Side-chain lessons from a minibinder against the ribonuclease P protein

Target, the protein component of ribonuclease P: MTDLMKIDRLLRRPQFLAAAKGVSQARGAVVVQQLDRADGDPSVRLGFTATRKIGGAVVRNRAKRRLREAARLLTPLHGRAGCDYVFIARMGTADRDWDRLLDDVKSALTRLATPRAASDMGDRAVSTASTPTRAATSPRPADQDR

Starting design, a minibinder of 73 residues: SPDEEELALYRLLNPMFKYVERLEEEGGDPEVVEAMYQLLTRLFLFVYYYYNLDAGDIDFDGEDEDEDEDEDQ

In silico complex, binder last:
Amino acid sequence: MTDLMKIDRLLRRPQFLAAAKGVSQARGAVVVQQLDRADGDPSVRLGFTATRKIGGAVVRNRAKRRLREAARLLTPLHGRAGCDYVFIARMGTADRDWDRLLDDVKSALTRLATPRAASDMGDRAVSTASTPTRAATSPRPADQDR
Amino acid sequence: SPDEEELALYRLLNPMFKYVERLEEEGGDPEVVEAMYQLLTRLFLFVYYYYNLDAGDIDFDGEDEDEDEDEDQ
Repeated sequence: MTDLMKIDRLLRRPQFLAAAKGVSQARGAVVVQQLDRADGDPSVRLGFTATRKIGGAVVRNRAKRRLREAARLLTPLHGRAGCDYVFIARMGTADRDWDRLLDDVKSALTRLATPRAASDMGDRAVSTASTPTRAATSPRPADQDR
Repeated sequence: SPDEEELALYRLLNPMFKYVERLEEEGGDPEVVEAMYQLLTRLFLFVYYYYNLDAGDIDFDGEDEDEDEDEDQ
């Protein structure tokens, strides 16, 4: 039952950078990152980003607005409690057909619910970073942006 | 320039993503499709963070954007 899923916003740079260390899936014109916070809080938090290189402010704002709407519709159905999600706009996000963009987001979220391929491609750093500090990222402690 | 390198890489990635999408829509082998998506995802994220993280060119929703109520307003 998802009628009680609390959905908040990711608003702080460290939270966005922490999600970069989770698992990710790209489909069509979106990349979605999922981080299981493992903090006992069942809320889901959504963040939206774009590089300035995909276009000017109008293009980026349109892309992020479209991803926000898609995520609002689909995350209650396909998101996982206790996770942070970051939706990254790509060069084609602002112009993607709406129904296709919805399918992109749905496909990415659905694939993130089944971590077979993103995590299981050999012994990537996922588990073989195997520094006993898996709570912290290798290069920086505690998901810092520096 | 690093900015032009980054943009050129996105322009190369775009048609590769479109090809994989077309392969998937046309009934391509699901294992091949998934493997290609994973490789492209990792390459995209490498470019995205390598060229932007320390330069501050990533536009994080809400960090400096006036909190314009983007969550479904």

The site combined a largely nonpolar patch with a basic rim. The binder's second helix lay across target Ala20, Ala26, Val31 and Ile88, while its first helix approached target Lys53 and Met91. A short binder strand and its flanking residues paired with the target backbone at Phe48, Ala50 and Arg52, placing acidic groups near target Arg60, Lys64 and Arg68. All structures and binding effects here were computed, and none was measured.

1. Applied to the running best, at first the starting design, F44L+I58A was predicted to disfavor binding strongly. Binder Phe44, on the second helix, had rested against target Val31, Ile88 and Arg90, but leucine kept only Arg90. On the binder strand, Ala58 merely grazed target Thr49, which isoleucine had covered. The pose shifted, plausibly because both side chains had lost nonpolar bulk.

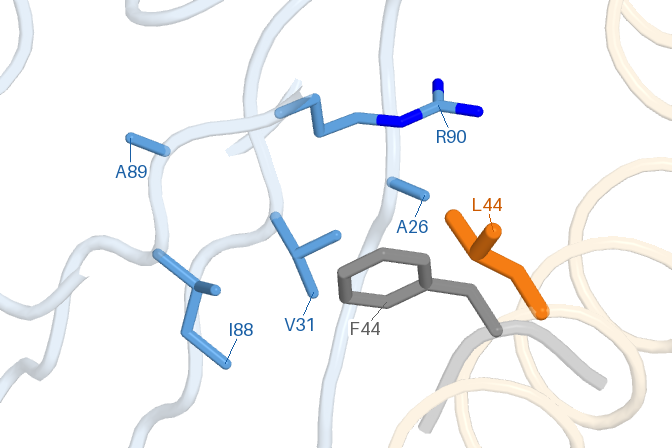
F44L near target Val31, Ile88 and Arg90, with the old side chain gray, the new one orange and target residues blue. Dashes in these pictures mark polar contacts in a single prediction; the text goes by what most predictions agree on, which may be fewer bonds.

2. The takeaway for E34M+E63Q was that predicted binding held steady. Binder Glu34, on the second helix, had hydrogen-bonded to target Gln25 and formed salt bridges with Arg27 and Arg111. Uncharged methionine only brushed Arg111, and binder loop position 63 stayed marginal. Those polar links appeared dispensable, perhaps because water competes well for exposed charges.

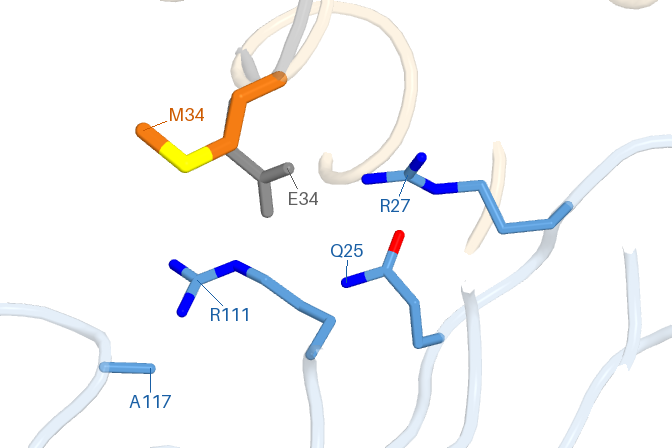
E34M beside target Gln25, Arg27 and Arg111.

3. By the model's reckoning, Q38I+E65S was about as good a binder as the running best. Binder Gln38, on the second helix, had skimmed target Gln25, and loop residue Glu65 had skimmed target Asn61. Neither replacement made a lasting contact, so there was probably little to lose.

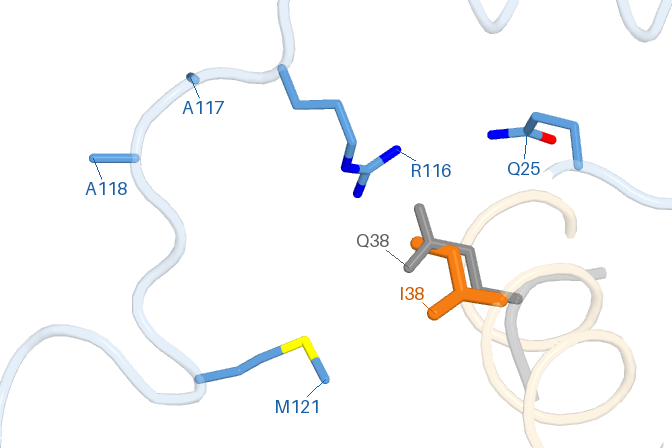
Q38I with target Gln25 and Ala117.

4. E6D+L45F made predicted binding much weaker. On the binder's first helix, the shorter Asp6 lost glutamate's salt bridge to target Lys53, and binder Asp3 lost its own. On the second helix, Phe45 met target Ala20 and Gln33 instead of Val31. Either the shortened reach or the bulky ring could have been responsible.

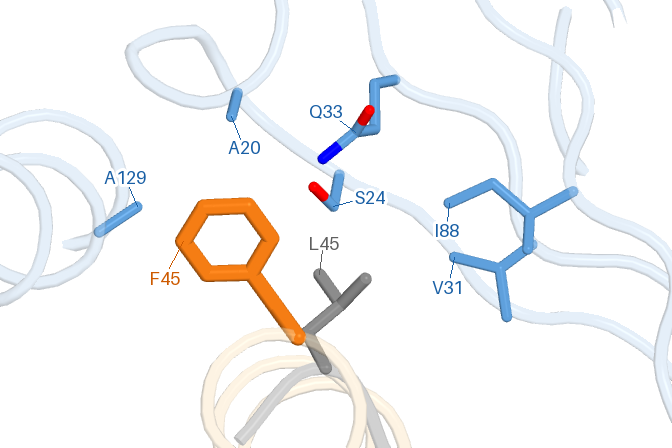
L45F among target Ala20, Val31 and Gln33.

5. The computed effect of F17L+E63D on binding was neutral. Binder Phe17, on the first helix, had leaned against target Ala26 and Arg90, which leucine scarcely reached. Binder Asp63 gave up a faint touch with target Leu11. An aromatic ring at position 17 therefore seemed optional.

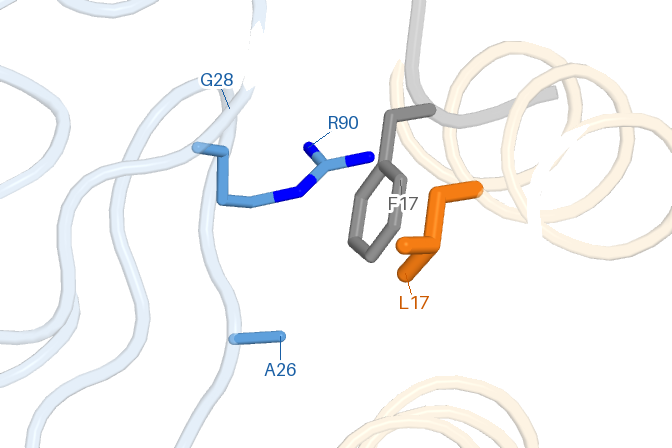
F17L near target Ala26 and Arg90.

6. Applied to the running best, L43A+F44W was predicted to favor binding, and both mutations were carried forward. Binder position 43 had no stable target contact before or after. Trp44 met the same target residues as phenylalanine: Val31, Ile88 and Arg90. Its larger ring may have covered those aliphatic surfaces more fully, although a contribution from Ala43 could not be excluded.

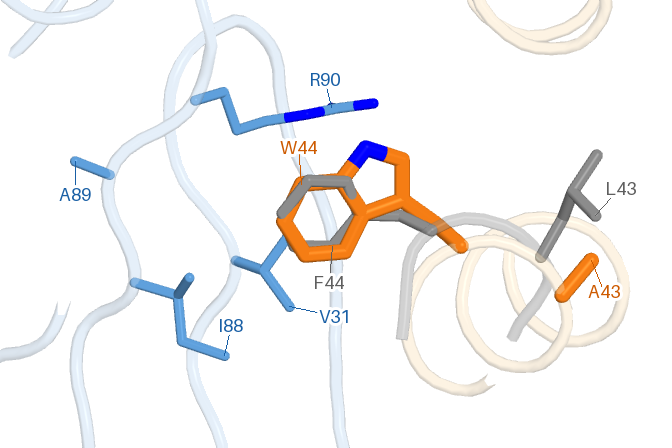
F44W and L43A with target Val31, Ile88 and Arg90.

7. For F17M+Y48E, predicted binding deteriorated sharply, and the complex could not be placed reliably. Binder Tyr48, on the second helix, had hydrogen-bonded to target Thr49 while lying against Ala50, Thr51 and Ile88. Glutamate would bring a charge to that surface without a ring to cover it. Since binder position 17 had tolerated leucine, Y48E was the likelier cause.

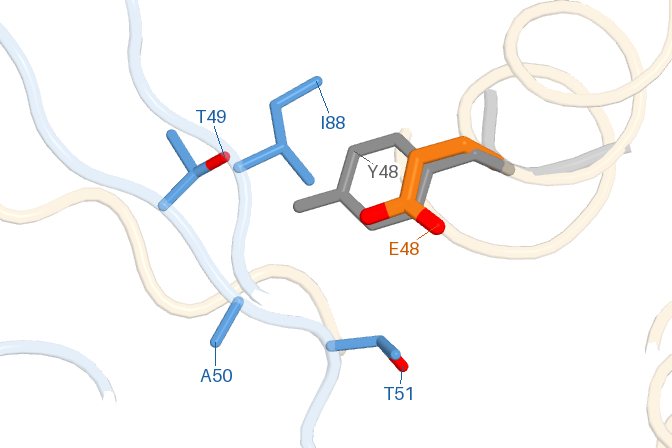
Y48E laid onto the earlier design's pose, with target Thr49, Ala50, Thr51 and Ile88.

8. In the model, D54G+D57G bound about as well as the running best, although the pose moved. Binder loop position 54 made no lasting contact either way. Gly57 lost aspartate's salt bridge to target Lys53 but kept the backbone hydrogen bond to target Arg52. That pairing needs no side chain, which may explain the tolerance.

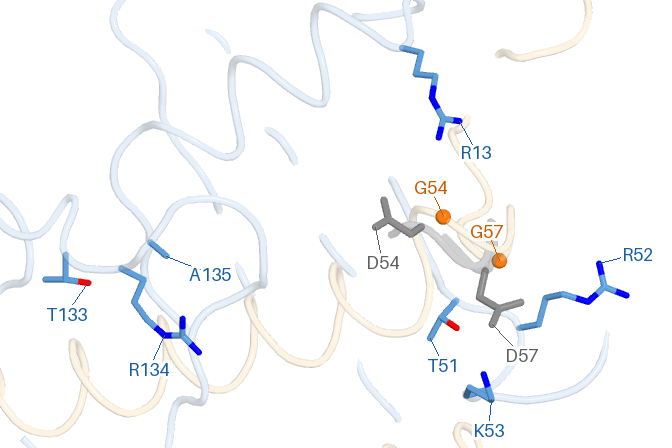
D57G and D54G with target Arg52 and Lys53.

9. T41F+R42L made predicted binding far weaker and left no trustworthy pose. On the binder's second helix, Thr41 had nestled against target Ser24, Gln25 and Ala26, hydrogen-bonding to the Ala26 backbone, whereas Arg42 had no regular partner. Phenylalanine cannot make that side-chain bond and was probably too large, though it was not tested alone.

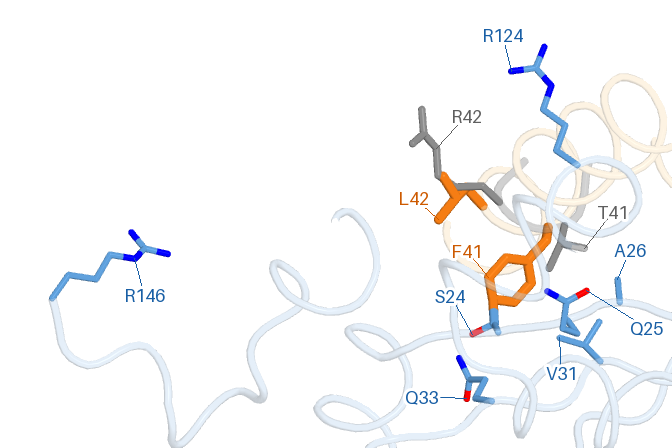
T41F and R42L with target Ser24, Gln25 and Ala26.

10. The computed effect of L45I+Y49L was strongly negative. Binder Ile45 kept target Val31 and added Ser24 and Gln33. One helical turn along, binder Tyr49 had contacted target Ala20 and Gln33 and hydrogen-bonded to the latter, but leucine hardly reached Ala20. Losing tyrosine's length and hydroxyl was a plausible cause, as was placing a beta-branched residue in the helix.

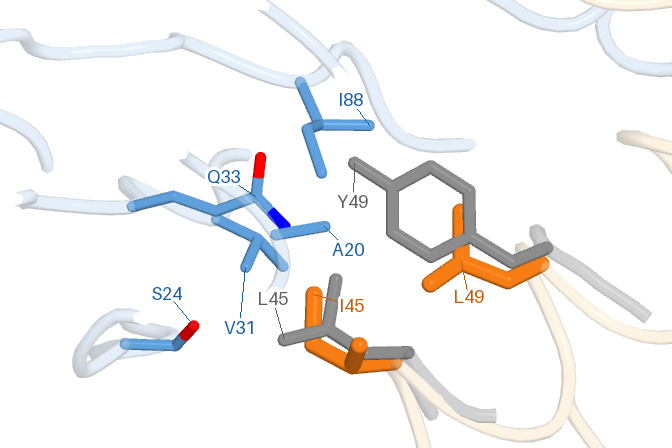
L45I and Y49L among target Ala20, Ser24, Val31 and Gln33.

11. Applied to the running best, Y37F+E63D was predicted to be binding-neutral. Binder Phe37, on the second helix, lay against target Arg27 as tyrosine had, suggesting that the hydroxyl added little. Binder Asp63 only skirted target Leu11 and Arg13.

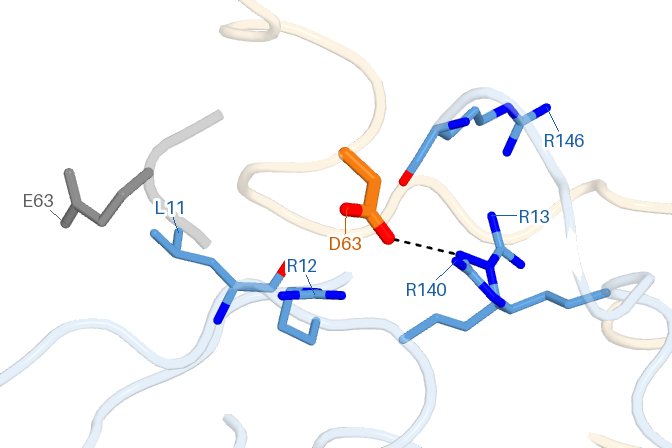
E63D near target Leu11 and Arg13, with the old binder laid onto the new pose.

12. With Y48D+E67A, predicted binding deteriorated severely, and no dependable pose emerged. Binder loop residue Glu67 had held no lasting contact, so suspicion fell on Tyr48. Aspartate, shorter still than glutamate, would be poorly suited to spanning target Thr49, Thr51 and Ile88.

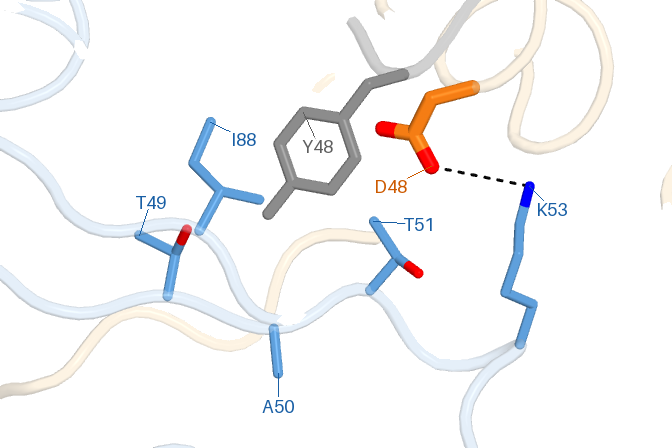
Y48D with target Thr49, Ala50, Thr51 and Ile88.

13. By the model's reckoning, F46L+Y48R was a much weaker binder than the running best. Binder position 46 stayed clear of the target. Arg48 retained the hydrogen bond to target Thr49 and contact with Ile88, but lost Ala50 and Thr51, and nearby binder Asn52, Leu53 and Ile58 also lost contacts. With the acidic replacements, this suggested that the site preferred a neutral ring to either charge.

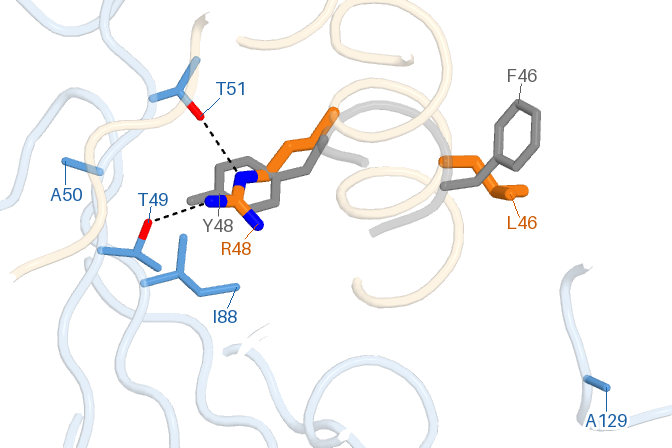
Y48R and F46L with target Thr49, Ala50, Thr51 and Ile88.

14. P2A+E6M made predicted binding stronger, and both mutations joined the running best. Position 2, at the start of the binder's first helix, engaged nothing on the target. Met6 traded glutamate's salt bridge for packing against target Lys53, and binder Asp3 also settled against that lysine. Methionine may have suited lysine's hydrocarbon stem, though Ala2 could have helped by altering the helix end.

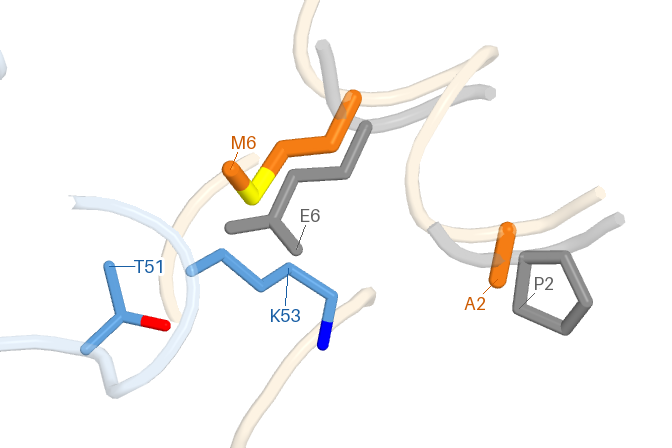
E6M and P2A with target Thr51 and Lys53.

15. The computed effect of I58A+F60I was strongly negative. On the binder strand, Ala58 again made only glancing contact with target Thr49. Ile60 kept target Arg13 and Phe16 but, unlike phenylalanine, missed Thr49. Both mutations thus uncovered the same threonine, suggesting that backbone pairing needed support from large side chains.

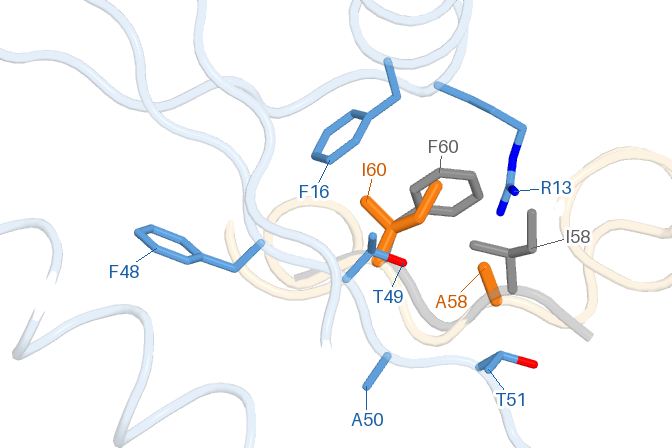
F60I and I58A with target Arg13, Phe16 and Thr49.

16. Applied to the running best, A43L+W44F was predicted to disfavor binding strongly. Binder Leu43 made no stable target contact, while Phe44 kept target Val31 and Arg90 but lost Ile88. This reversal supported the value of the Ala43 and Trp44 pair without separating their contributions.

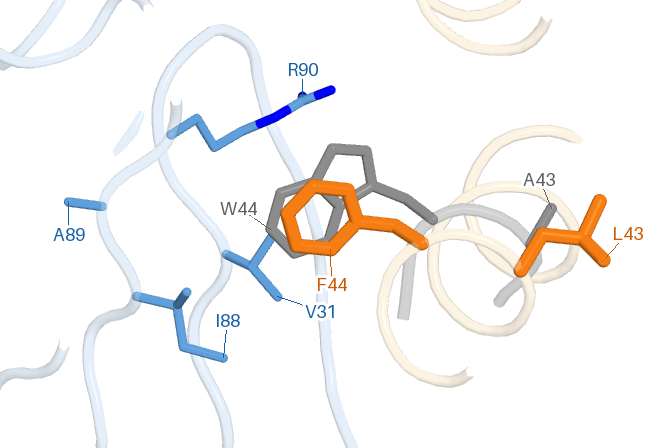
W44F and A43L with target Val31, Ile88 and Arg90.

17. For W44F+F60R, predicted binding deteriorated greatly, and the pose shifted. Binder Phe44 this time retained target Val31, Ile88 and Arg90. Binder Arg60 still lay against target Arg13, Phe16 and Thr49, but brought a positive charge close to Arg13. Repulsion, the smaller ring at position 44, or both may have been at fault.

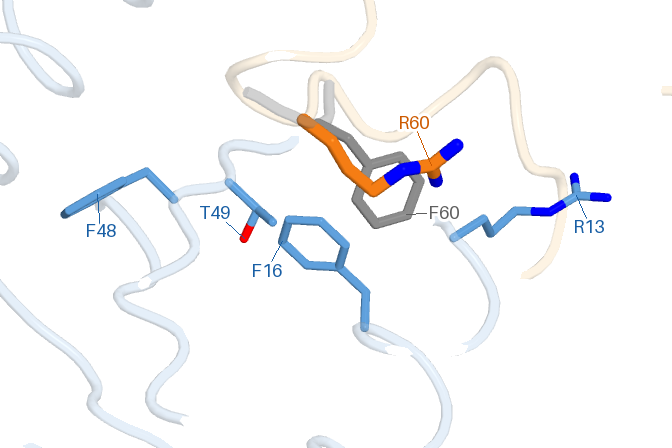
F60R beside target Arg13, Phe16 and Thr49.

The overall best was candidate 14, which carried P2A+E6M+L43A+F44W. It had a confidently modelled interface and was predicted to bind far better than the starting design.

Final design: SADEEMLALYRLLNPMFKYVERLEEEGGDPEVVEAMYQLLTRAWLFVYYYYNLDAGDIDFDGEDEDEDEDEDQ

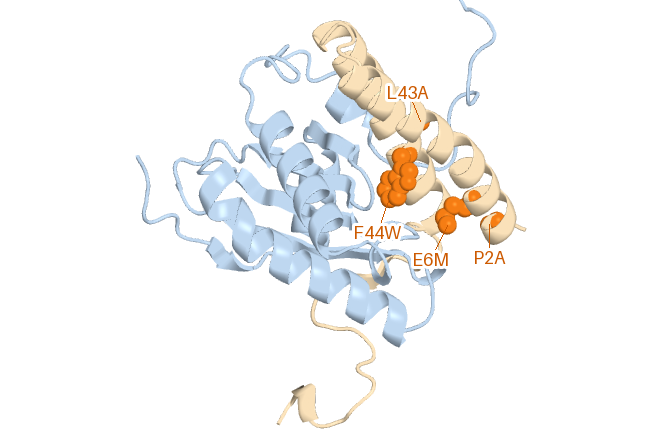
The final complex, with the target pale blue, the binder pale orange and the side chains that differ from the start as orange spheres.

Because mutations came in pairs, the preferences at single positions remained inferences. The predictions favored a second helix with Trp44, accompanied by Ala43, over target Val31, Ile88 and Arg90, and Tyr48 across target Thr49, Thr51 and Ile88. Around these they favored a small hydroxyl-bearing Thr41 at the target Ala26 backbone, Leu45 on target Val31, and Tyr49 reaching target Gln33. On the binder strand they favored backbone pairing supported by bulky, nonpolar Ile58 and Phe60, and on the first helix Met6 against target Lys53, together with Ala2.

Although the target was basic, the binder's salt bridges from Glu34 and Asp57 appeared expendable, and binder positions 17, 37, 38, 54, 63 and 65 tolerated the changes tried. The predictions argued against a charge at binder position 48, a bulky ring at 41 or 45, smaller side chains at 44, 49, 58 or 60, and a positive charge facing target Arg13.